# Shaping a nanobody against a CYTH domain-containing protein

The surface this nanobody covered combined a helix carrying both greasy and acidic side chains, a neighbouring strand, and a long loop near the end of the chain. It belonged to a CYTH domain-containing protein from unclassified Nitrospirota.

Target sequence: MEIHQVEGFDPQRRSFNRNAEIHRSDQGLSGRFHYEGLRVETGTHFEVHLVMADLIERLQRLGFAQLRSRVNFKGSRYLAERHPWVDYQDPVAR

Starting nanobody: QVQLAETGGGLVQPGGARTLSCAASESISRLNSMGWYRQAPGKPRELVAEITLFGSTRYGDSLKGRFTISRDNAANTVNLQMNNLAPEDTALYYCNAKLIRDYKRSDYWGQGTQVTVSS

Computed backbone of the complex, before any changes:
Amino acid sequence: MEIHQVEGFDPQRRSFNRNAEIHRSDQGLSGRFHYEGLRVETGTHFEVHLVMADLIERLQRLGFAQLRSRVNFKGSRYLAERHPWVDYQDPVAR
Amino acid sequence: QVQLAETGGGLVQPGGARTLSCAASESISRLNSMGWYRQAPGKPRELVAEITLFGSTRYGDSLKGRFTISRDNAANTVNLQMNNLAPEDTALYYCNAKLIRDYKRSDYWGQGTQVTVSS
Repeated sequence: MEIHQVEGFDPQRRSFNRNAEIHRSDQGLSGRFHYEGLRVETGTHFEVHLVMADLIERLQRLGFAQLRSRVNFKGSRYLAERHPWVDYQDPVAR
Repeated sequence: QVQLAETGGGLVQPGGARTLSCAASESISRLNSMGWYRQAPGKPRELVAEITLFGSTRYGDSLKGRFTISRDNAANTVNLQMNNLAPEDTALYYCNAKLIRDYKRSDYWGQGTQVTVSS
């Protein structure tokens, strides 16, 4: 499974770093994220970037901000080099 | 790699309505978001409307609810309905698409379609 590191600020404006897990099933790919009792699960999608888009939008709706992610583990191996961070644009100011 | 083609621009009278369409060379269901920006002469480009893959929308601050963005998955287009047009809406309107894939963020832009609101 792929593991993506997610960083940013939580709804209480504390910095965080957590892993999101990309799971495969017969229906496609889905994402899971756990943070201090919060459990977020995405819908099912056919591509990893769609799962990540779903997860990020759900986190943004919950008040997470300044989110960025990178792949940390892909398939059956750890990545030897760190991939670059991808930054996600926050929603329009509240 | 994503090509965007805008249609629907032209001359319109004040108070009129117009729909812009943007067709994409890739399935819009695989793009993180699509939207519209505009630029009038001598002014910076500004957000008009954006719609995410999952249907969330956002609008530029100056539009006062006159514009509506929507997706048409069957036509593979993103459409901008503009109502009650005024001379200040005269601008070159650009379609934009955002894709976050293969560990990078990419923006794609159309060539723009002119909307002119004349008295």

In the starting model, the binder's CDR1 and CDR2 met the helix and the residues just before it. CDR3 stretched from there to the strand and the long loop, which CDR2 also touched. Residues are numbered sequentially along each chain, not by an antibody scheme.

Every structure here was computed, and every verdict on binding is a prediction from a modelled interface, not a measurement. Each variant was built on, and compared with, the best design so far, called the template.

## 1. Arg101Met

The binder's Arg101, in CDR3, formed a salt bridge with the target's Glu47 and lay against His49. The predicted outcome of Arg101Met was a large loss of binding. No reliable pose emerged. Methionine is long but uncharged, so the missing positive charge was a plausible cause.

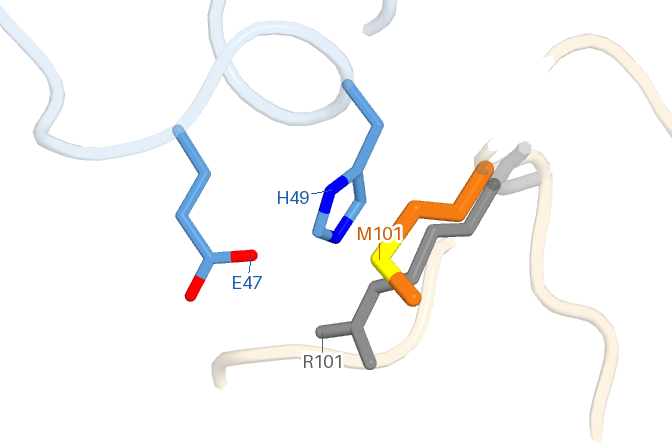
Arg101Met beside the target's Glu47 and His49, with the old side chain gray, the new one orange and target residues blue. Throughout, dashed lines are the polar contacts of just the one model drawn; the text goes by what most predictions agree on, which may be fewer bonds.

## 2. Tyr103Gly

Further along CDR3, Tyr103 rested on the target's Val71 and His83 and hydrogen-bonded to Lys74. The Tyr103Gly form was predicted to grip far less tightly, and it could not be placed with confidence. Glycine probably gave up the ring's packing while making the loop floppier.

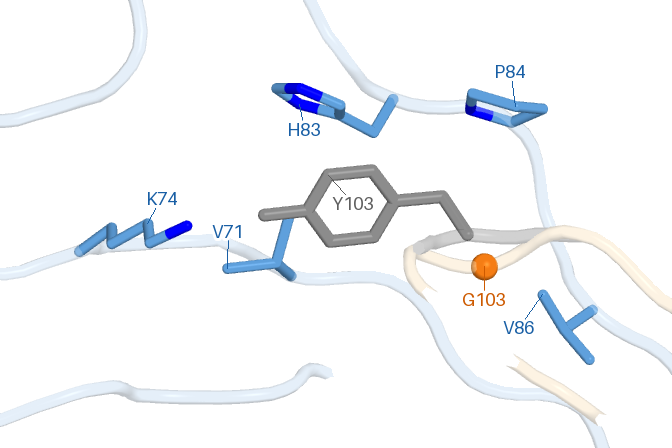
Tyr103Gly overlaid on the template's pose, near the target's Val71, Lys74 and His83.

## 3. Leu53Val and Arg101Lys

Leu53 in CDR2 touched the target's Leu50, while Arg101 engaged Glu47 and His49. Together, Leu53Val and Arg101Lys appeared strongly beneficial to predicted binding, and this variant became the template.

Both new residues kept their predecessors' partners, and the binder's Thr52 gained packing against the target's Glu57. Unlike methionine, lysine preserved the charge at 101. These similar contacts did little to explain so large a gain, and neither replacement could be credited alone.

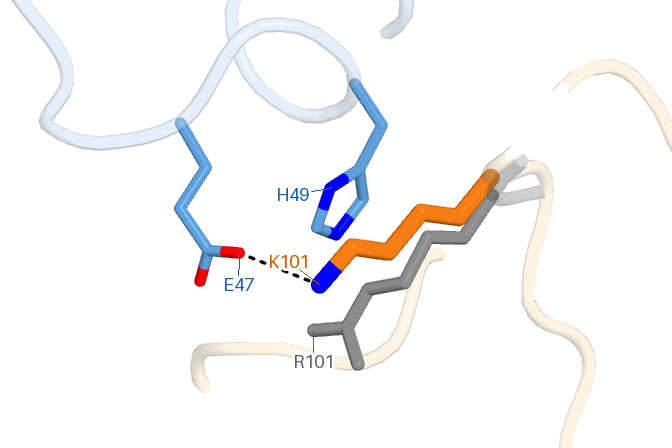
Arg101Lys with the target's Glu47 and His49.

## 4. Arg30Lys and Tyr103His

Arg30 in CDR1 made a salt bridge to the target's Glu47 and a backbone hydrogen bond with His49. Tyr103 still lay on Val71 and His83. With Arg30Lys and Tyr103His, predicted affinity fell far below the template's, and no dependable pose remained. Lysine's shorter reach, histidine's smaller ring, or both could have been responsible.

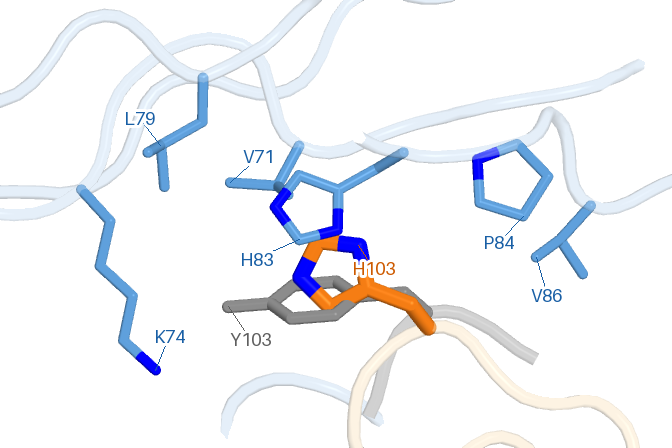
Tyr103His overlaid on the template's pose, near the target's Val71, Lys74 and His83.

## 5. Asn32Phe

Asn32 in CDR1 only grazed the target's His49 and Ala53. The sequence containing Asn32Phe was predicted to bind much more loosely, and its position on the target was uncertain. A bulky ring may have crowded the helix or disturbed the binder's own loops.

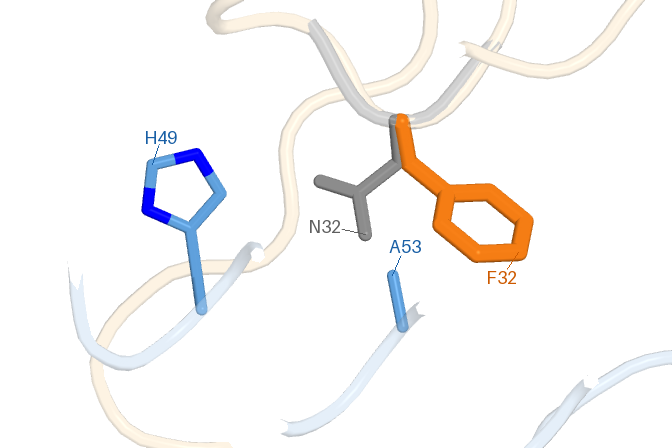
Asn32Phe overlaid on the template's pose, beside the target's His49 and Ala53.

## 6. Ser29Arg

Ser29, also in CDR1, brushed the target's Leu50. Ser29Arg brought essentially no change in predicted engagement, so the template stayed. Arginine made the same faint contact, suggesting that this position faced mostly solvent.

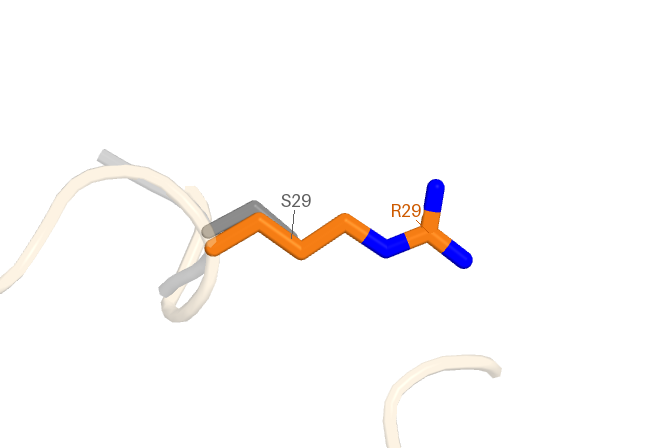
Ser29Arg, with no target residue close enough to be drawn.

## 7. Tyr103Asp

The template's Tyr103 leaned on the target's Val71 and His83. The Tyr103Asp form was expected to hold the target far more weakly, and no trustworthy pose was found. A short, charged side chain was probably a poor substitute for a broad ring against valine.

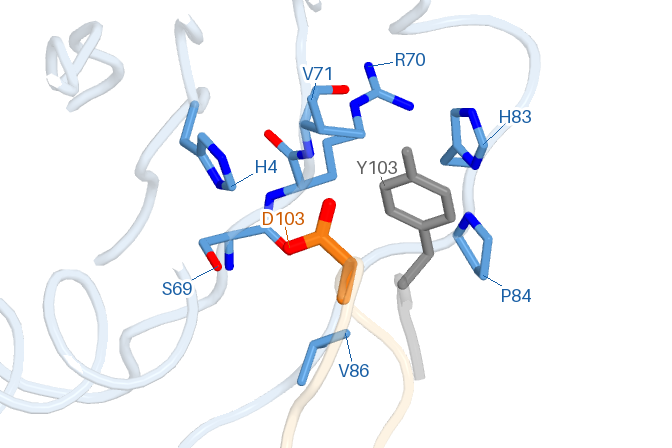
Tyr103Asp overlaid on the template's pose, near the target's His4, Val71 and His83.

## 8. Tyr103Leu

Tyr103Leu put a branched hydrophobic side chain in place of the same ring on the target's Val71 and His83. It appeared severely detrimental to predicted binding, again leaving no convincing pose. Greasiness alone seemed insufficient: the site probably favoured tyrosine's flat shape, length or hydroxyl.

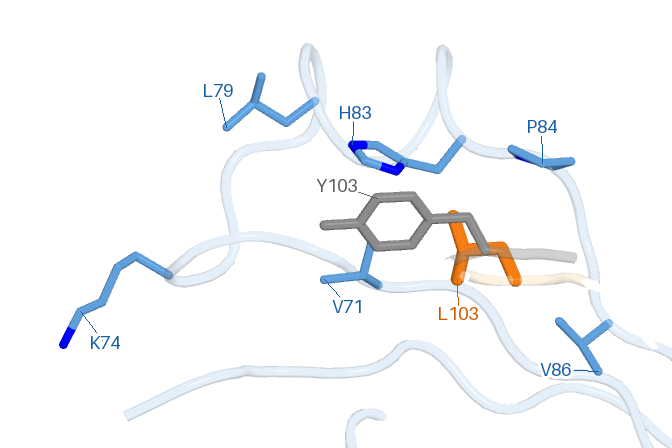
Tyr103Leu near the target's Val71, Leu79 and His83.

## 9. Arg105Leu

In the template, Arg105 of CDR3 only skimmed the target's Val86, Asp87 and Gln89. With Arg105Leu, predicted affinity improved, and the variant became the template.

Leucine itself made only faint contact with Val86 and Asp87. Elsewhere, the binder's Ile100 gained packing on His49, and Tyr103 gained packing and a hydrogen bond with Glu2. Lys101 lost its contacts with Glu47 and His49, so that salt bridge was not indispensable here. The benefit probably came from CDR3 settling differently.

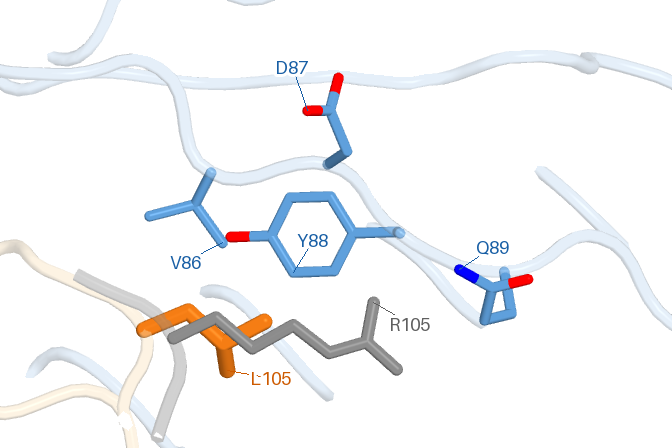
Arg105Leu beside the target's Val86, Asp87 and Gln89.

## 10. Arg58Ser and Lys104Arg

Arg58 in CDR2 lay along the target's Gln89 and Val92, and Lys104 in CDR3 touched Pro84. The sequence containing Arg58Ser and Lys104Arg bound far more loosely in the prediction.

Arg104 kept the Pro84 contact, while Ser58 retained Val92 but lost Gln89. That made the shortening at 58 the likelier cause, although neither replacement was tested alone.

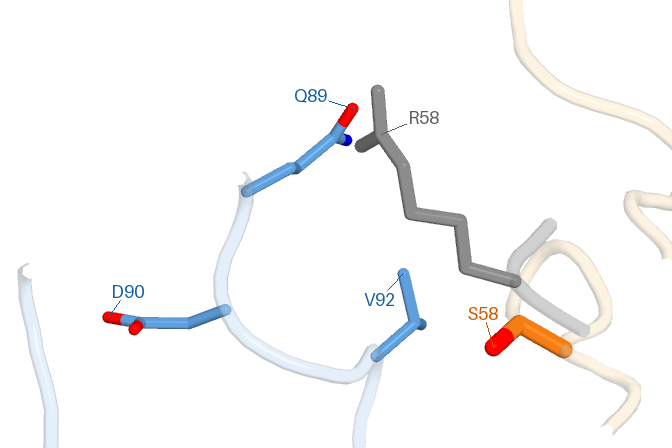
Arg58Ser near the target's Gln89, Asp90 and Val92.

## 11. Thr52Phe

Thr52 in CDR2 hydrogen-bonded to and pressed against the target's Glu57. The computed outcome of Thr52Phe was an improvement in binding, making this the new template.

Phe52 rested on Gln89 instead. Glu57 gained hydrogen bonds to the binder's backbone at Phe54 and Gly55, and Phe54 added packing on the target's Leu50. The ring seemed to reseat CDR2, letting the backbone take over threonine's polar role.

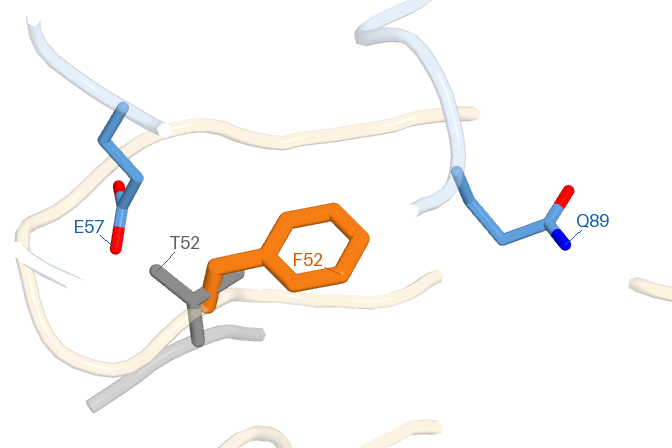
Thr52Phe with the target's Glu57 and Gln89.

## 12. Arg30Gly

Arg30 still paired with the target's Glu47 and made its backbone hydrogen bond with His49. The Arg30Gly form was predicted to grip less tightly.

The backbone bond survived, but the salt bridge went. The binder's Arg58, Leu99 and Ile100 also lost packing on Pro91, His49 and Tyr88, respectively. Arginine probably helped steady the wider interface.

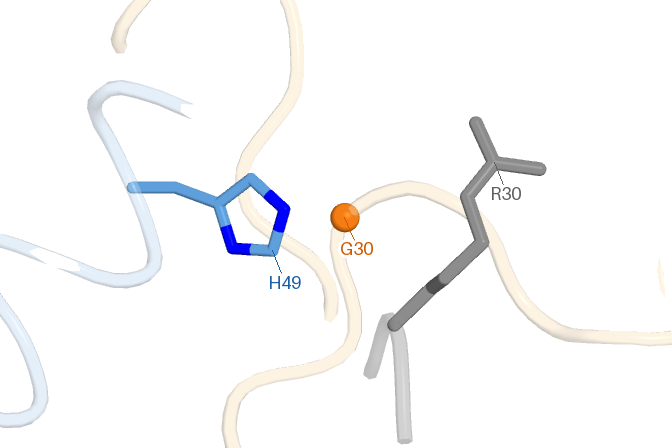
Arg30Gly near the target's His49, with the old binder overlaid on the new pose.

## 13. Phe52Tyr and Phe54Lys

Phe52 touched the target's Gln89, while Phe54 spread across His45, Leu50, Ala53, Asp54 and Glu57 and made a backbone hydrogen bond with Glu57. Phe52Tyr with Phe54Lys appeared very damaging to modelled binding.

Tyr52 only grazed Gln89, and Lys54 packed against just Asp54 and Glu57. The binder's Gly55 and Ser56 lost contacts with Glu57, and Thr57 lost its backbone bond to Val92. A positive charge beside two acids apparently could not make up for the lost aromatic surface.

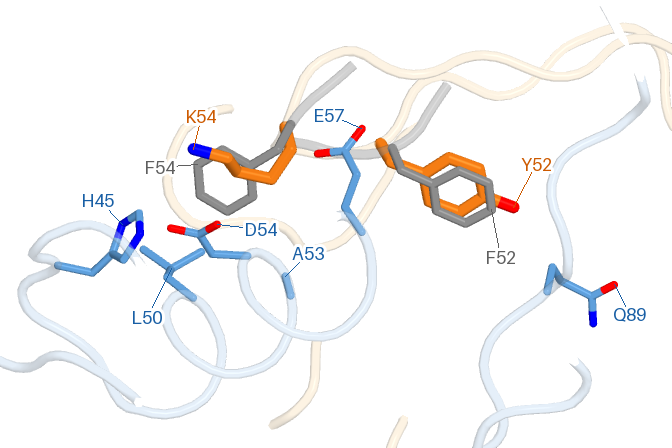
Phe54Lys and Phe52Tyr with the target's His45, Leu50, Ala53, Asp54, Glu57 and Gln89.

## 14. Phe52Tyr

Here Phe52Tyr came alone, adding a hydroxyl to the ring that rested on the target's Gln89. Predicted affinity was about the same, and the template was kept. Tyr52 touched Glu57 and Gln89 only lightly. Either ring seemed acceptable, which pointed to Phe54Lys as the main problem in the previous variant.

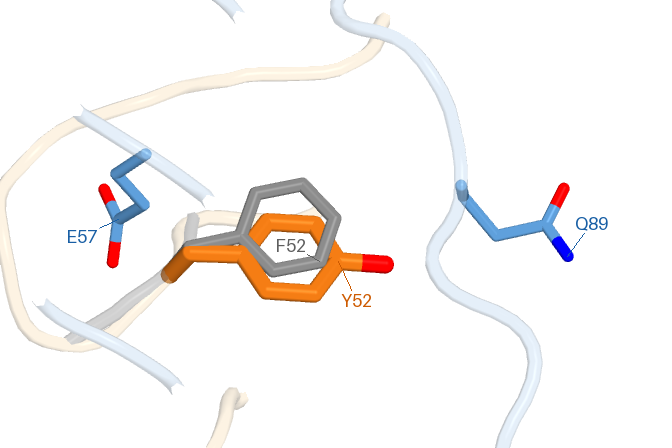
Phe52Tyr with the target's Glu57 and Gln89.

## 15. Gly55Ser

Gly55 in CDR2 hydrogen-bonded through its backbone to the target's Glu57. The sequence containing Gly55Ser was predicted to bind about as tightly, leaving the template unchanged. Serine kept the bond, which required no particular side chain.

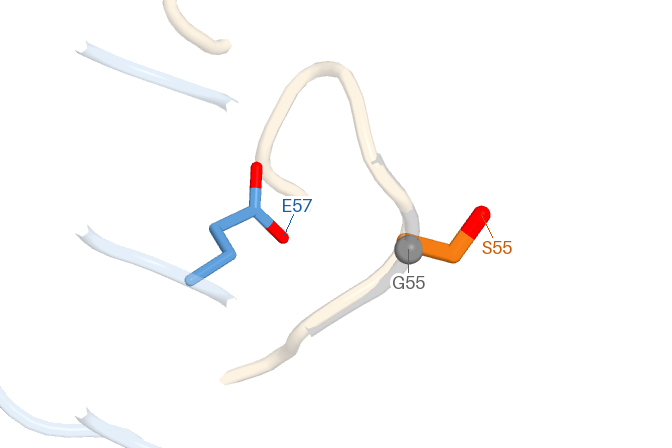
Gly55Ser beside the target's Glu57.

## 16. Phe52Thr and Leu99Val

Phe52 sat on the target's Gln89, and Leu99 in CDR3 on His49. The predicted result of Phe52Thr with Leu99Val was a large loss of engagement.

Val99 still touched His49, and Thr52 returned to Glu57. The backbone bonds from Phe54 and Gly55 to Glu57 disappeared, as did Phe54's packing on Leu50. This reversed the gains of variant 11, though the shorter residue at 99 may also have contributed.

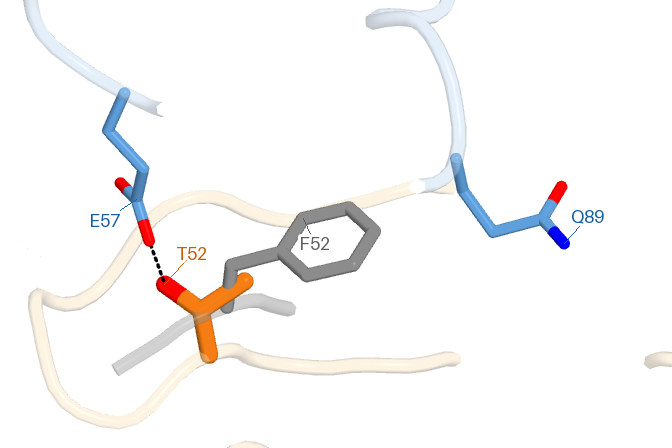
Phe52Thr with the target's Glu57 and Gln89.

## What this target wants from a binder

The best design was variant 11, carrying Thr52Phe, Leu53Val, Arg101Lys and Arg105Leu. It was predicted to bind far better than the starting nanobody, with a confidently modelled interface.

Final nanobody: QVQLAETGGGLVQPGGARTLSCAASESISRLNSMGWYRQAPGKPRELVAEIFVFGSTRYGDSLKGRFTISRDNAANTVNLQMNNLAPEDTALYYCNAKLIKDYKLSDYWGQGTQVTVSS

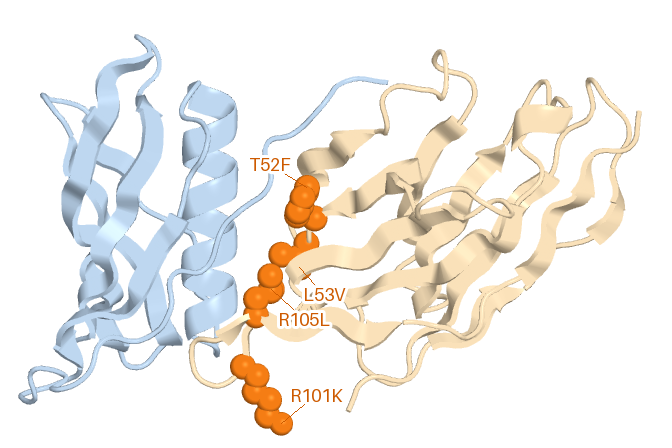
The final complex, with the target pale blue, the binder pale orange and side chains that differ from the start shown as orange spheres.

Around the target's helix, the predictions favoured aromatic rings at binder positions 52 and 54, CDR2 backbone hydrogen bonds to Glu57, and Arg30 paired with Glu47. The binder's Val53 supplied hydrophobic packing on Leu50, as Leu99 and Ile100 did on His49.

In CDR3, they favoured tyrosine at 103, set against the target's Glu2, His4, Val71, Lys74 and His83, and leucine over arginine at 105. A positive residue at 101 looked safer than methionine, even though its salt bridge did not persist.

Along the target's tail, the binder's Arg58 reached Gln89, Pro91 and Val92, and probably needed its length. Thr57 and Tyr59 made backbone bonds with Val92, and framework residues Gly65, Phe67 and Thr68 hydrogen-bonded to Arg94, though none of those five was varied.

Binder positions 29 and 55 tolerated the replacements tried. The predictions argued against a bulky ring at 32, lysine at 54, glycine at 30, and trading Tyr103 for a small, acidic or aliphatic residue.